Side-chain swaps in a nanobody against a Nicotiana F-box protein

The target was the F-box/FBD/LRR-repeat protein At1g13570-like from Nicotiana, possibly just one domain: MSNDDYMGKYLDPWIIFVSKHGIQKLTIHLPDSREYELPYGILTCSSLTHLEVFASAVFKPSDCVKFPNLVSLELEDTQIEFAPKLENLTIDDIDIENLNPIVTSIKHLSLDGSSLKTLAELFHVPADRLVLPQNLQTLKICDLKISVEQFPCALILLRGSSNLYELDLSVAVQVEESDIRELSSYLSKAESHVNEALSMIQKMRVKEFKGSRAEMYLIKLLLAHSPKLEKMIVEQFKNFNSGECIEHLKELISFPRASTKAVIKYL

The starting binder was a 117-residue nanobody: EVQLVESGGGLVQPGGSLTLSCAASGFLFRVYLMAWYRQAPGKKRELVAYINPGGSTNYMKSVKGRFTISRDNAKNSVYLQMNSLRAEDTAVYYCAAEDNLLREQYWGQGTLVTVSS

Modelled complex:
């Protein structure tokens, strides 16, 4: 019997059982060789004050996740996927320091623009209480709005992660020109901070590229402020004709680059 | 120029109420964290409450349940509703604005709140 069979067959029912019986402290220590998804039942355990997971595990919080009494959460080598509706996370009784292990241990983060806004509320604290992700290696953001409400949140997540080597983005379909102008004005006052956030990134991918003004603004900004960039990959939304592809590429190659070694790949 | 202008301070009896207002200009208000600080005579300035751009709030322990911070992005204003006031709430109250990306803090000049009989 493989470890996956044993863990799924016996561990899930046990965790669900204890979560219904008022458990305050739960520690899960699993063998390193298998990826394990935490049962949803643990996310509804209102009595829980301490949760520790030492395993290659997947933790998928949803918009219904509430930890009203959680004081300490420790995750090690665990992948976290934030749901778009995590707006309902209530942590008023939890010290921000007790969330540091989650923020500092995350290596691979994937979210959309609305989830980015929700996550960013955890980072919108007075400067002396700010905790930033320190170990991110990859960041993927889908449906990002090029606006003052969302784009600066992405920059905050990037700041301080010296290990981040890959950034994957796709831009929201509905972005107004006024939003782009407002963001540009805001970022003109923050050039050094944009430089700091993008200073270490080596590979970028812009997916579902449609040729929009918002996407062109984004790519121009990224190329201008990423001095260590080696590769910018622009992946077409689908099936542009040769004339359209040529016009897109002409504009893309005209953008100034902070990195002399940056290569643009149009796919 | 960035400006934060507080108003609403004054003399009030213990158990009374006051509403402080802070009108902001010169920056993109809706993306800033807004906060109220206070400084009593001979004491260090301390954080009373803050409200982030998304509307999430936080309060110091001694004022929780008595004070309410709110913001109106259309009016570029932040408010502090203070109820059940106590003598120890006597202080100069300062409005502050903070942008996590820019790491800049802006301060108002303060408004005096005195709680005495």
């Amino acid at each position: 019997m493989s470890n996956d069979d044993y863990m799924g067959k016996y561990l899930d029912p046990w965790i669900i059982f204890v979560s219904k019986h008022g458990i305050q402290k739960l520690t899960i220590h699993l063998p390193d060789s298998r990826e394990y998804e935490l049962p949803y039942g643990i996310l509804t355990c209102s009595s829980l004050t301490h949760l520790e997971v030492f395993a290659s595990a997947v933790f998928k919080p949803s918009d219904c996740v509430k930890f009203p009494n959680l004081v300490s959460l420790e995750l090690e080598d665990t992948q976290i996927e934030f749901a778009p509706k995590l707006e309902n996370l209530t942590i008023d009784d939890i010290d921000i320091e007790n969330l540091n292990p989650i923020v500092t241990s995350i290596k691979h983060l994937s979210l959309d623009g609305s989830s980015l806004k929700t996550l960013a509320e955890l980072f919108h604290v007075p400067a002396d209480r700010l905790v930033l992700p320190q170990n991110l290696q990859t960041l993927k953001i889908c449906d990002l709005k090029i606006s003052v409400e969302q784009f600066p949140c992405a920059l905050i997540l990037l700041r301080g992660s010296s290990n981040l080597y890959e950034l994957d983005l796709s831009v929201a379909v509905q972005v107004e020109e006024s939003d782009i102008r407002e963001l540009s004005s805001y970022l003109s006052k923050a050039e050094s901070h944009v430089n700091e956030a993008l200073s270490m990134i080596q590979k970028m991918r812009v997916k579902e590229f449609k040729g929009s003004r918002a996407e062109m603004y984004l790519i121009k900004l990224l190329l201008a402020h990423s001095p260590k960039l080696e590769k910018m990959i622009v992946e077409q939304f689908k099936n542009f004709n040769s004339g359209e592809c040529i016009e897109h590429l002409k504009e893309l190659i005209s953008f100034p680059r902070a990195s002399t070694k940056a290569v643009i790949k149009y796919l | 120029e960035v400006q934060l202008v507080e108003s609403g301070g004054g003399l009030v009896q213990p158990g009374g109420s006051l509403t402080l207002s802070c009108a902001a200009s010169g920056f993109l208000f809706r993306v800033y964290l807004m906060a109220w600080y206070r400084q009593a005579p001979g004491k260090k300035r301390e954080l009373v409450a803050y409200i982030n751009p998304g509307g999430s709030t936080n309060y110091m322990k001694s004022v929780k349940g008595r004070f309410t911070i709110s913001r109106d992005n259309a009016k570029n204003s932040v408010y502090l509703q203070m109820n059940s006031l106590r003598a120890e709430d006597t202080a100069v109250y300062y409005c502050a604005a903070e942008d996590n990306l820019l790491r800049e803090q802006y301060w108002g000049q303060g408004t005096l709140v005195t709680v005495s009989s």

The nanobody's CDR1 loop lay against target Val148, Glu149 and Glu182, while CDR2 followed the target from Glu121 to Pro126. CDR3 reached a greasy patch around target Ile156 and Tyr186, bordered by Arg159 and His193. Numbering runs sequentially along each chain, not by an antibody scheme.

All structures and outcomes here were computed, not measured, and real binding may differ. Each mutant was made from the best design so far, called the parent.

N100D/R103Y changed CDR3, where Asn100 hydrogen-bonded to target Phe123 and Arg159, and Arg103 formed a salt bridge with target Glu196. This mutant was predicted to bind far less tightly than the parent. It could not be placed reliably on the target, so no contacts explained the drop.

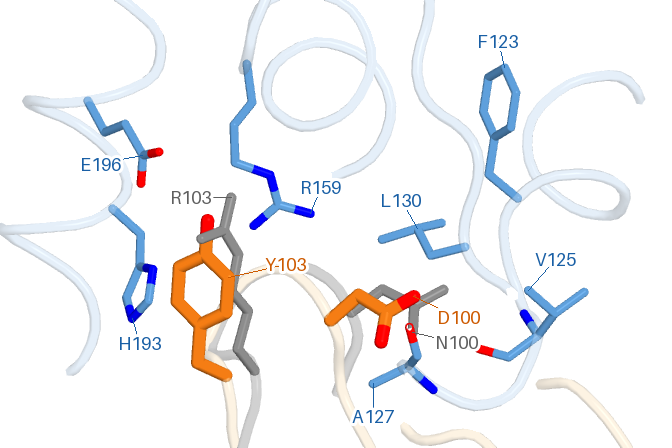
N100D/R103Y laid onto the parent's pose, with old side chains gray, new ones orange and target residues, including Phe123, Arg159 and Glu196, blue. These views use one predicted model apiece and draw its polar contacts as dashes; only those that persist from model to model count as bonds in the text.

R30L/L33F replaced Arg30, salt-bridged to target Glu149 and Glu182, and Leu33, resting on target His124 and Val125. The model suggested lower affinity than before. Leu30 only grazed target Val148, while Phe33 met target Val125 and Pro126. Losing the charge pairing was a plausible cost, though neither swap was tested alone.

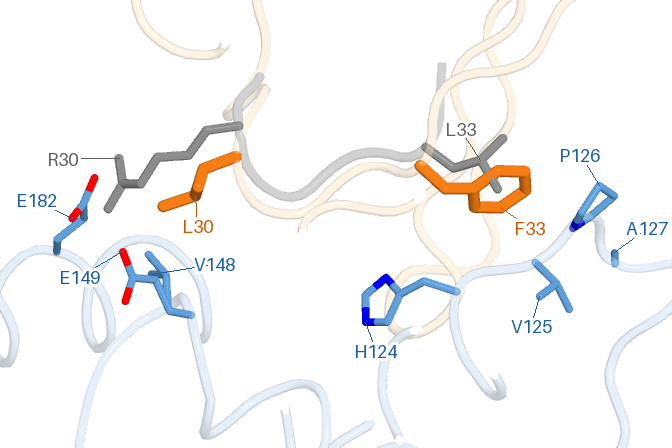
R30L/L33F with target Val125, Pro126, Glu149 and Glu182.

L102I reshaped a leucine lying against target Tyr186, Lys189 and Ala190. Put simply, the binder was expected to stick about as before. Ile102 traded target Lys189 for packing on His193 and kept its backbone hydrogen bond to that histidine, apparently an even exchange. The parent stayed.

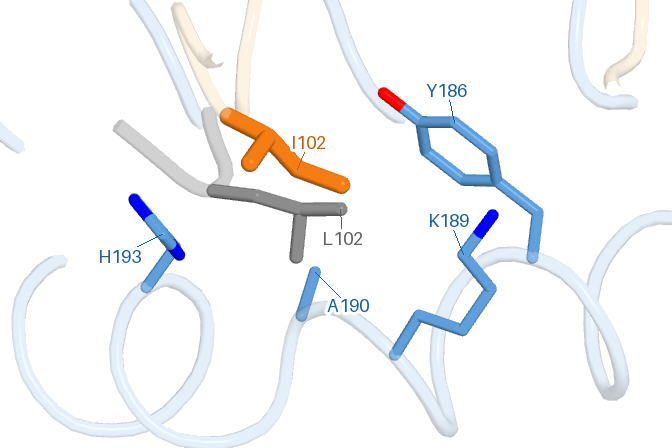
L102I with target Tyr186, Lys189, Ala190 and His193.

S56Y/L102N changed that leucine again, along with Ser56, which hydrogen-bonded to target Glu121. Predicted affinity stayed roughly level, and the parent was kept. Tyr56 leaned on target Phe82 and Glu121, while Asn102 held only target His193. New aromatic packing may have offset what the leucine had supplied.

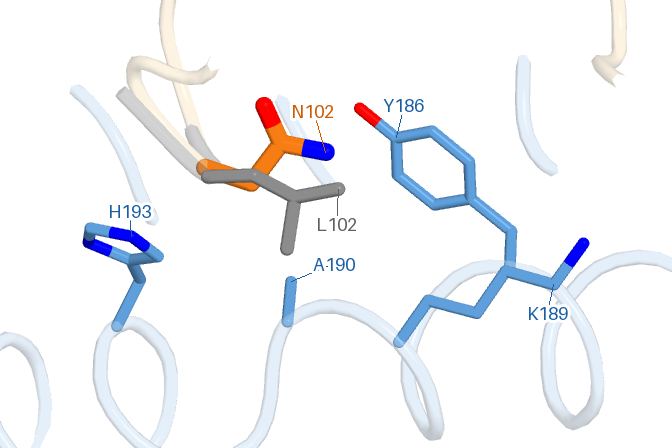
L102N with target Tyr186, Lys189, Ala190 and His193.

L101F enlarged a CDR3 leucine nestled among target Pro152, Leu155, Ile156 and Tyr186. The mutant was predicted to bind more tightly and became the parent. Phe101 kept those neighbours and also reached target Leu187, Ala190, His193 and Val194. The ring probably filled a hydrophobic pocket that leucine had left partly empty.

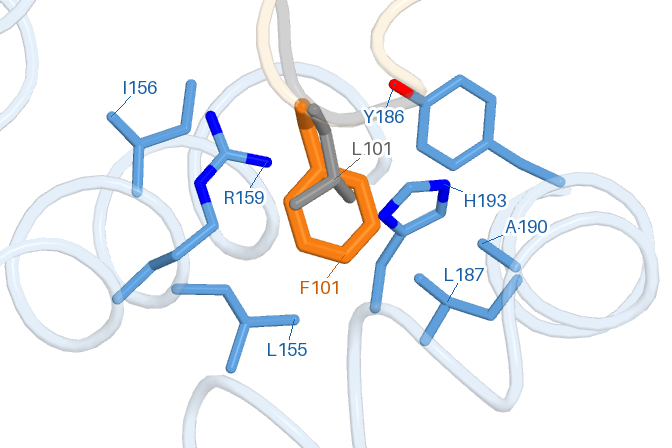
L101F with target Leu155, Ile156, Tyr186 and Leu187.

D99N/F101I replaced that ring and Asp99, which touched and hydrogen-bonded to target Tyr186. The model put affinity lower than before. Asn99 kept the hydrogen bond, but Ile101 packed against only target Pro152 and Ile156. An underfilled pocket seemed likely, although the pairing left the blame uncertain.

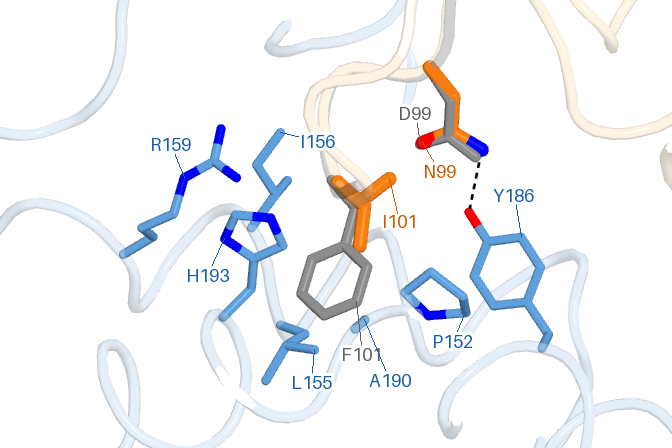
D99N/F101I with target Pro152, Ile156 and Tyr186.

L28T altered a CDR1 leucine that rested on target Val148 and Glu182. In short, the binder was expected to stick less tightly. Thr28 merely brushed those residues, suggesting that the shorter, more polar side chain covered this surface poorly.

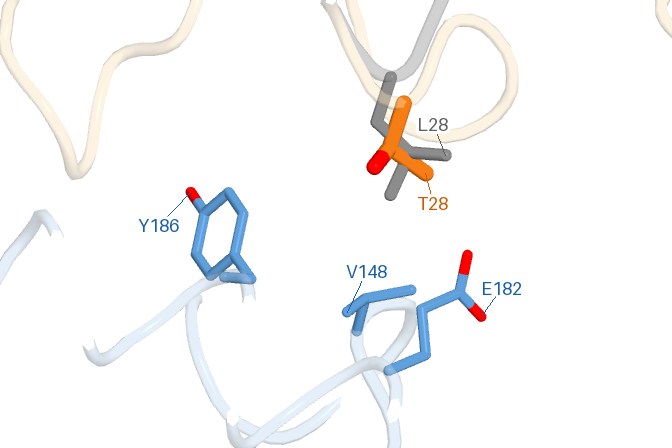
L28T with target Val148, Glu182 and Tyr186.

N100G removed a side chain that, in this parent, hydrogen-bonded to the target backbone at Phe123 and Val125 and touched target Leu130. Computed affinity sank below the parent's. Gly100 made only glancing contact, and neighbouring Phe101 lost target Pro152 and Tyr186. The asparagine may have braced the loop and helped seat the ring.

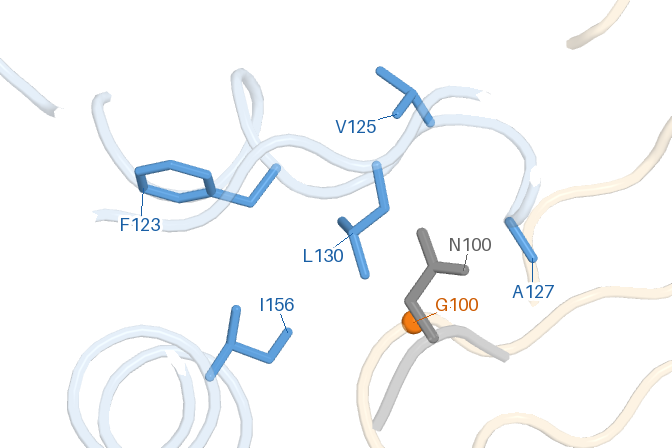
N100G with target Phe123, Val125 and Leu130.

N52H/D99N changed Asn52, a CDR2 residue lying against target His124, and Asp99, the partner of target Tyr186. This mutant was predicted to bind more tightly, and both swaps were carried forward. His52 hydrogen-bonded to the target backbone at Glu121 and His124, while Asn99 still bonded to target Tyr186. Binder Gly54 and Glu98 gained hydrogen bonds to target Glu121 and His124, respectively. This richer network probably helped, though neither swap could be credited alone.

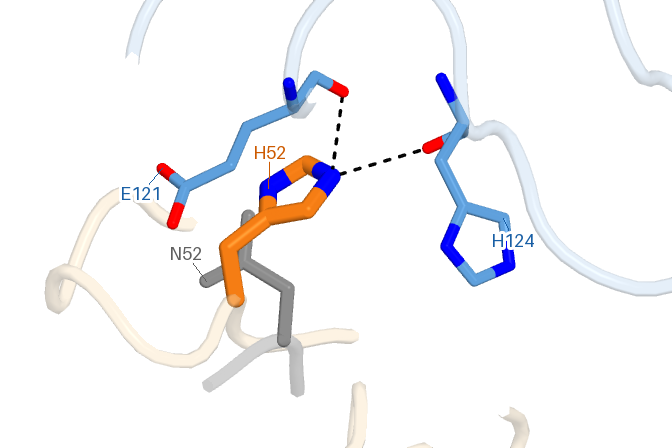
N52H with target Glu121 and His124.

L28G/P53E replaced Leu28, now against target Val148 and Tyr186, and Pro53, which skimmed target Glu121. The model suggested that affinity fell. Neither new residue held a lasting contact, and the recently gained bonds from binder Gly54 and Glu98 disappeared. As with L28T, lost hydrophobic cover may have contributed.

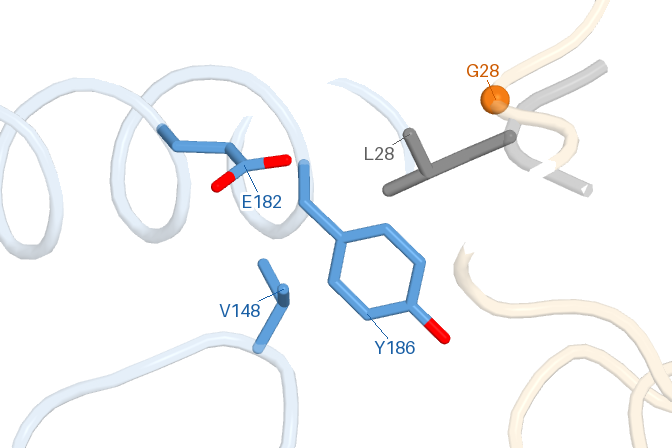
L28G with target Val148, Glu182 and Tyr186.

P53R/R103Y changed the same proline and Arg103, which paired with target Glu196 but sat near the like-charged target Arg159. Put simply, the binder was expected to stick far less tightly. Arg53 reached target His124 and the backbone of Glu149, and Tyr103 lay on target Leu130 and Arg159. These gains apparently could not repay the lost salt bridge and broken hydrogen bonds to target Glu121 and His124.

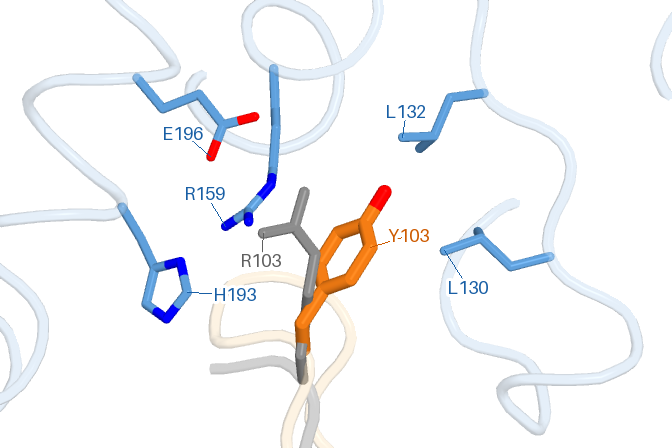
R103Y with target Leu130, Arg159 and Glu196.

G54K/L102T altered Gly54, whose backbone bonded to target Glu121, and Leu102, which leaned on target Tyr186. Predicted affinity dropped far below the parent's. Lys54 kept its backbone bond, Thr102 packed against target His193 instead of Tyr186, and binder Phe101 lost a backbone bond to that histidine. These modest changes did not fully explain so large a fall.

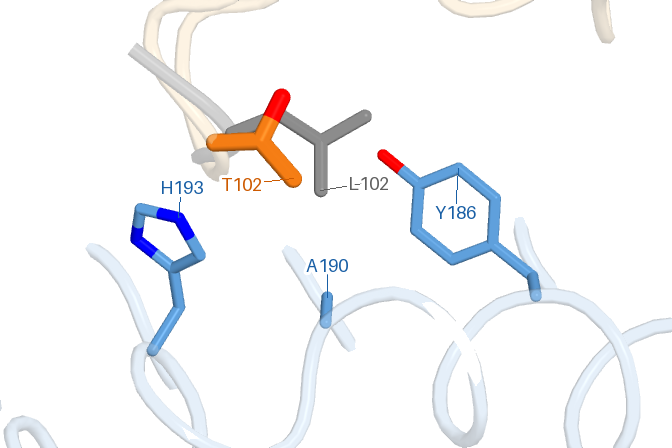
L102T with target Tyr186, Ala190 and His193.

Y59P/L102D replaced that leucine and CDR2's Tyr59, which had no stable target contact. The mutant was predicted to bind less tightly than the parent. Pro59 also stayed clear, while Asp102 hydrogen-bonded to target Tyr186 instead of packing against it. Either a charge beside the greasy patch or proline's constraint on the backbone could have hurt.

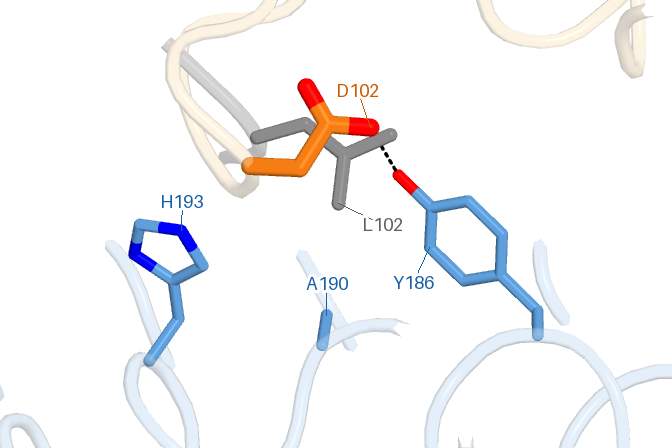
L102D with target Tyr186, Ala190 and His193.

R30W/N58M changed Arg30, the partner of target Glu149 and Glu182, and Asn58, which hydrogen-bonded to the backbone of target Ile91. The model left affinity far lower than before. Trp30 rested on target Val148 and Glu149, and Met58 on target Leu86. Nonpolar packing seemed a poor substitute for the salt bridges and hydrogen bond.

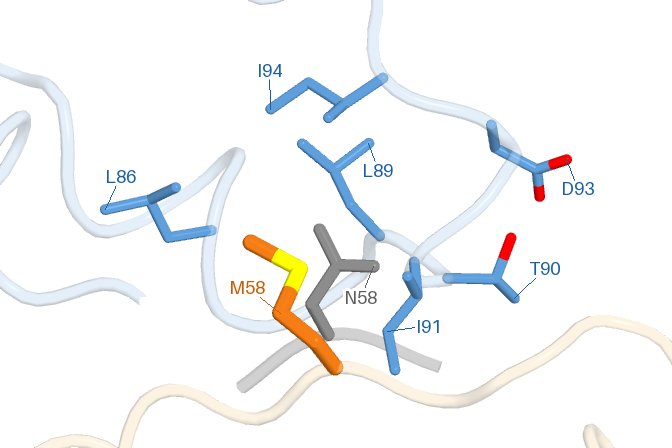
N58M with target Leu86, Ile91 and Ile94.

N58V/L102Q revisited Asn58 and Leu102, the neighbours of target Ile91 and Tyr186, respectively. In plain terms, the binder was expected to stick less tightly. Val58 lost steady contact, Gln102 kept the leucine's partners, and the binder shifted, shedding hydrogen bonds from its His52, Gly54 and Glu98. Asn58 may have helped hold the orientation.

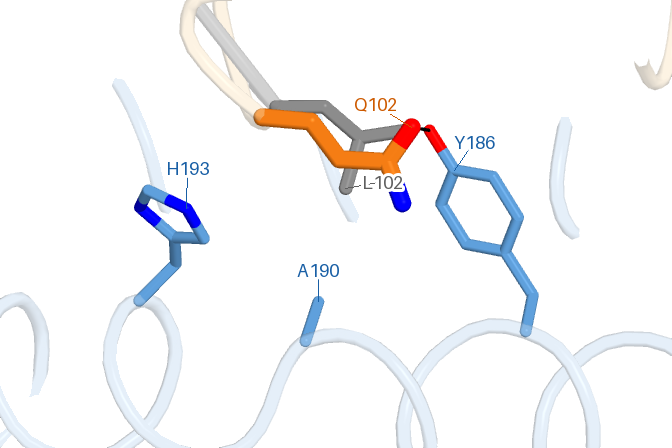
L102Q with target Tyr186, Ala190 and His193.

E98D/E104N altered both flanks of CDR3. Glu98 touched target Pro126 and hydrogen-bonded to target His124 and the backbone of Ala127, while Glu104 had no regular partner. Predicted affinity rose above the parent's, and both swaps were kept. Asp98 preserved the hydrogen bonds but packed against target His124 instead of Pro126, and Asn104 remained unengaged. A snugger fit or reduced negative charge might have helped, but the contacts did not settle it.

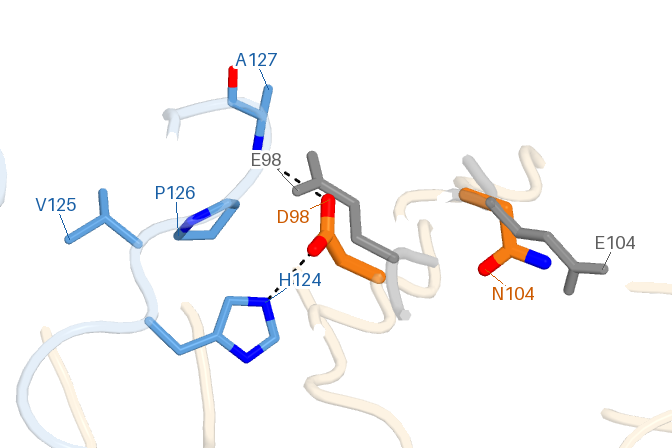
E98D/E104N with target His124, Pro126 and Ala127.

The best design overall carried N52H/E98D/D99N/L101F/E104N, had a confidently modelled interface and was predicted to bind far more tightly than the start.

Its sequence was: EVQLVESGGGLVQPGGSLTLSCAASGFLFRVYLMAWYRQAPGKKRELVAYIHPGGSTNYMKSVKGRFTISRDNAKNSVYLQMNSLRAEDTAVYYCAADNNFLRNQYWGQGTLVTVSS

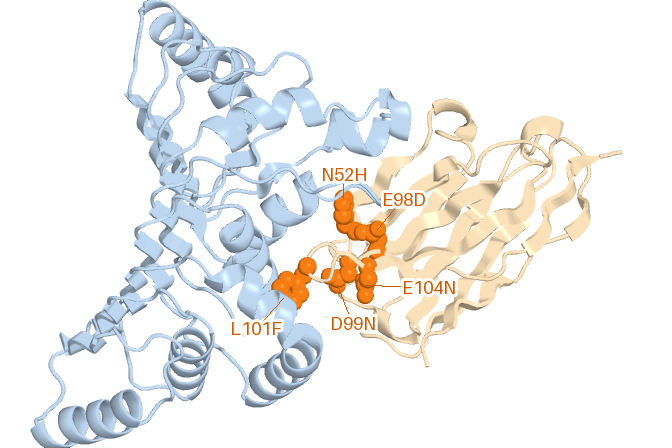
The whole final complex, with the target pale blue, the binder pale orange and side chains that differ from the start as orange spheres.

For this target, the predictions favored an aromatic ring at binder position 101, filling the pocket around target Leu155, Ile156 and Tyr186. This was the only gain traced to a single swap. Single swaps also supported keeping binder Leu28 against target Val148, and binder Asn100 beside the ring.

Paired swaps gave less certain guidance. They favored binder Arg30 and Arg103 facing the target's glutamates, His52 and Asp98 hydrogen-bonding along the target stretch from Glu121 to Ala127, and binder Asn58 near target Ile91 and Ile94. Asparagines at binder positions 99 and 104 accompanied gains. Binder position 102 accepted isoleucine, and asparagine alongside S56Y, although its other polar replacements came in losing pairs. The changes to avoid, by these predictions, were shrinking the hydrophobic anchors, stripping position 100 to glycine and trading salt bridges for greasy bulk.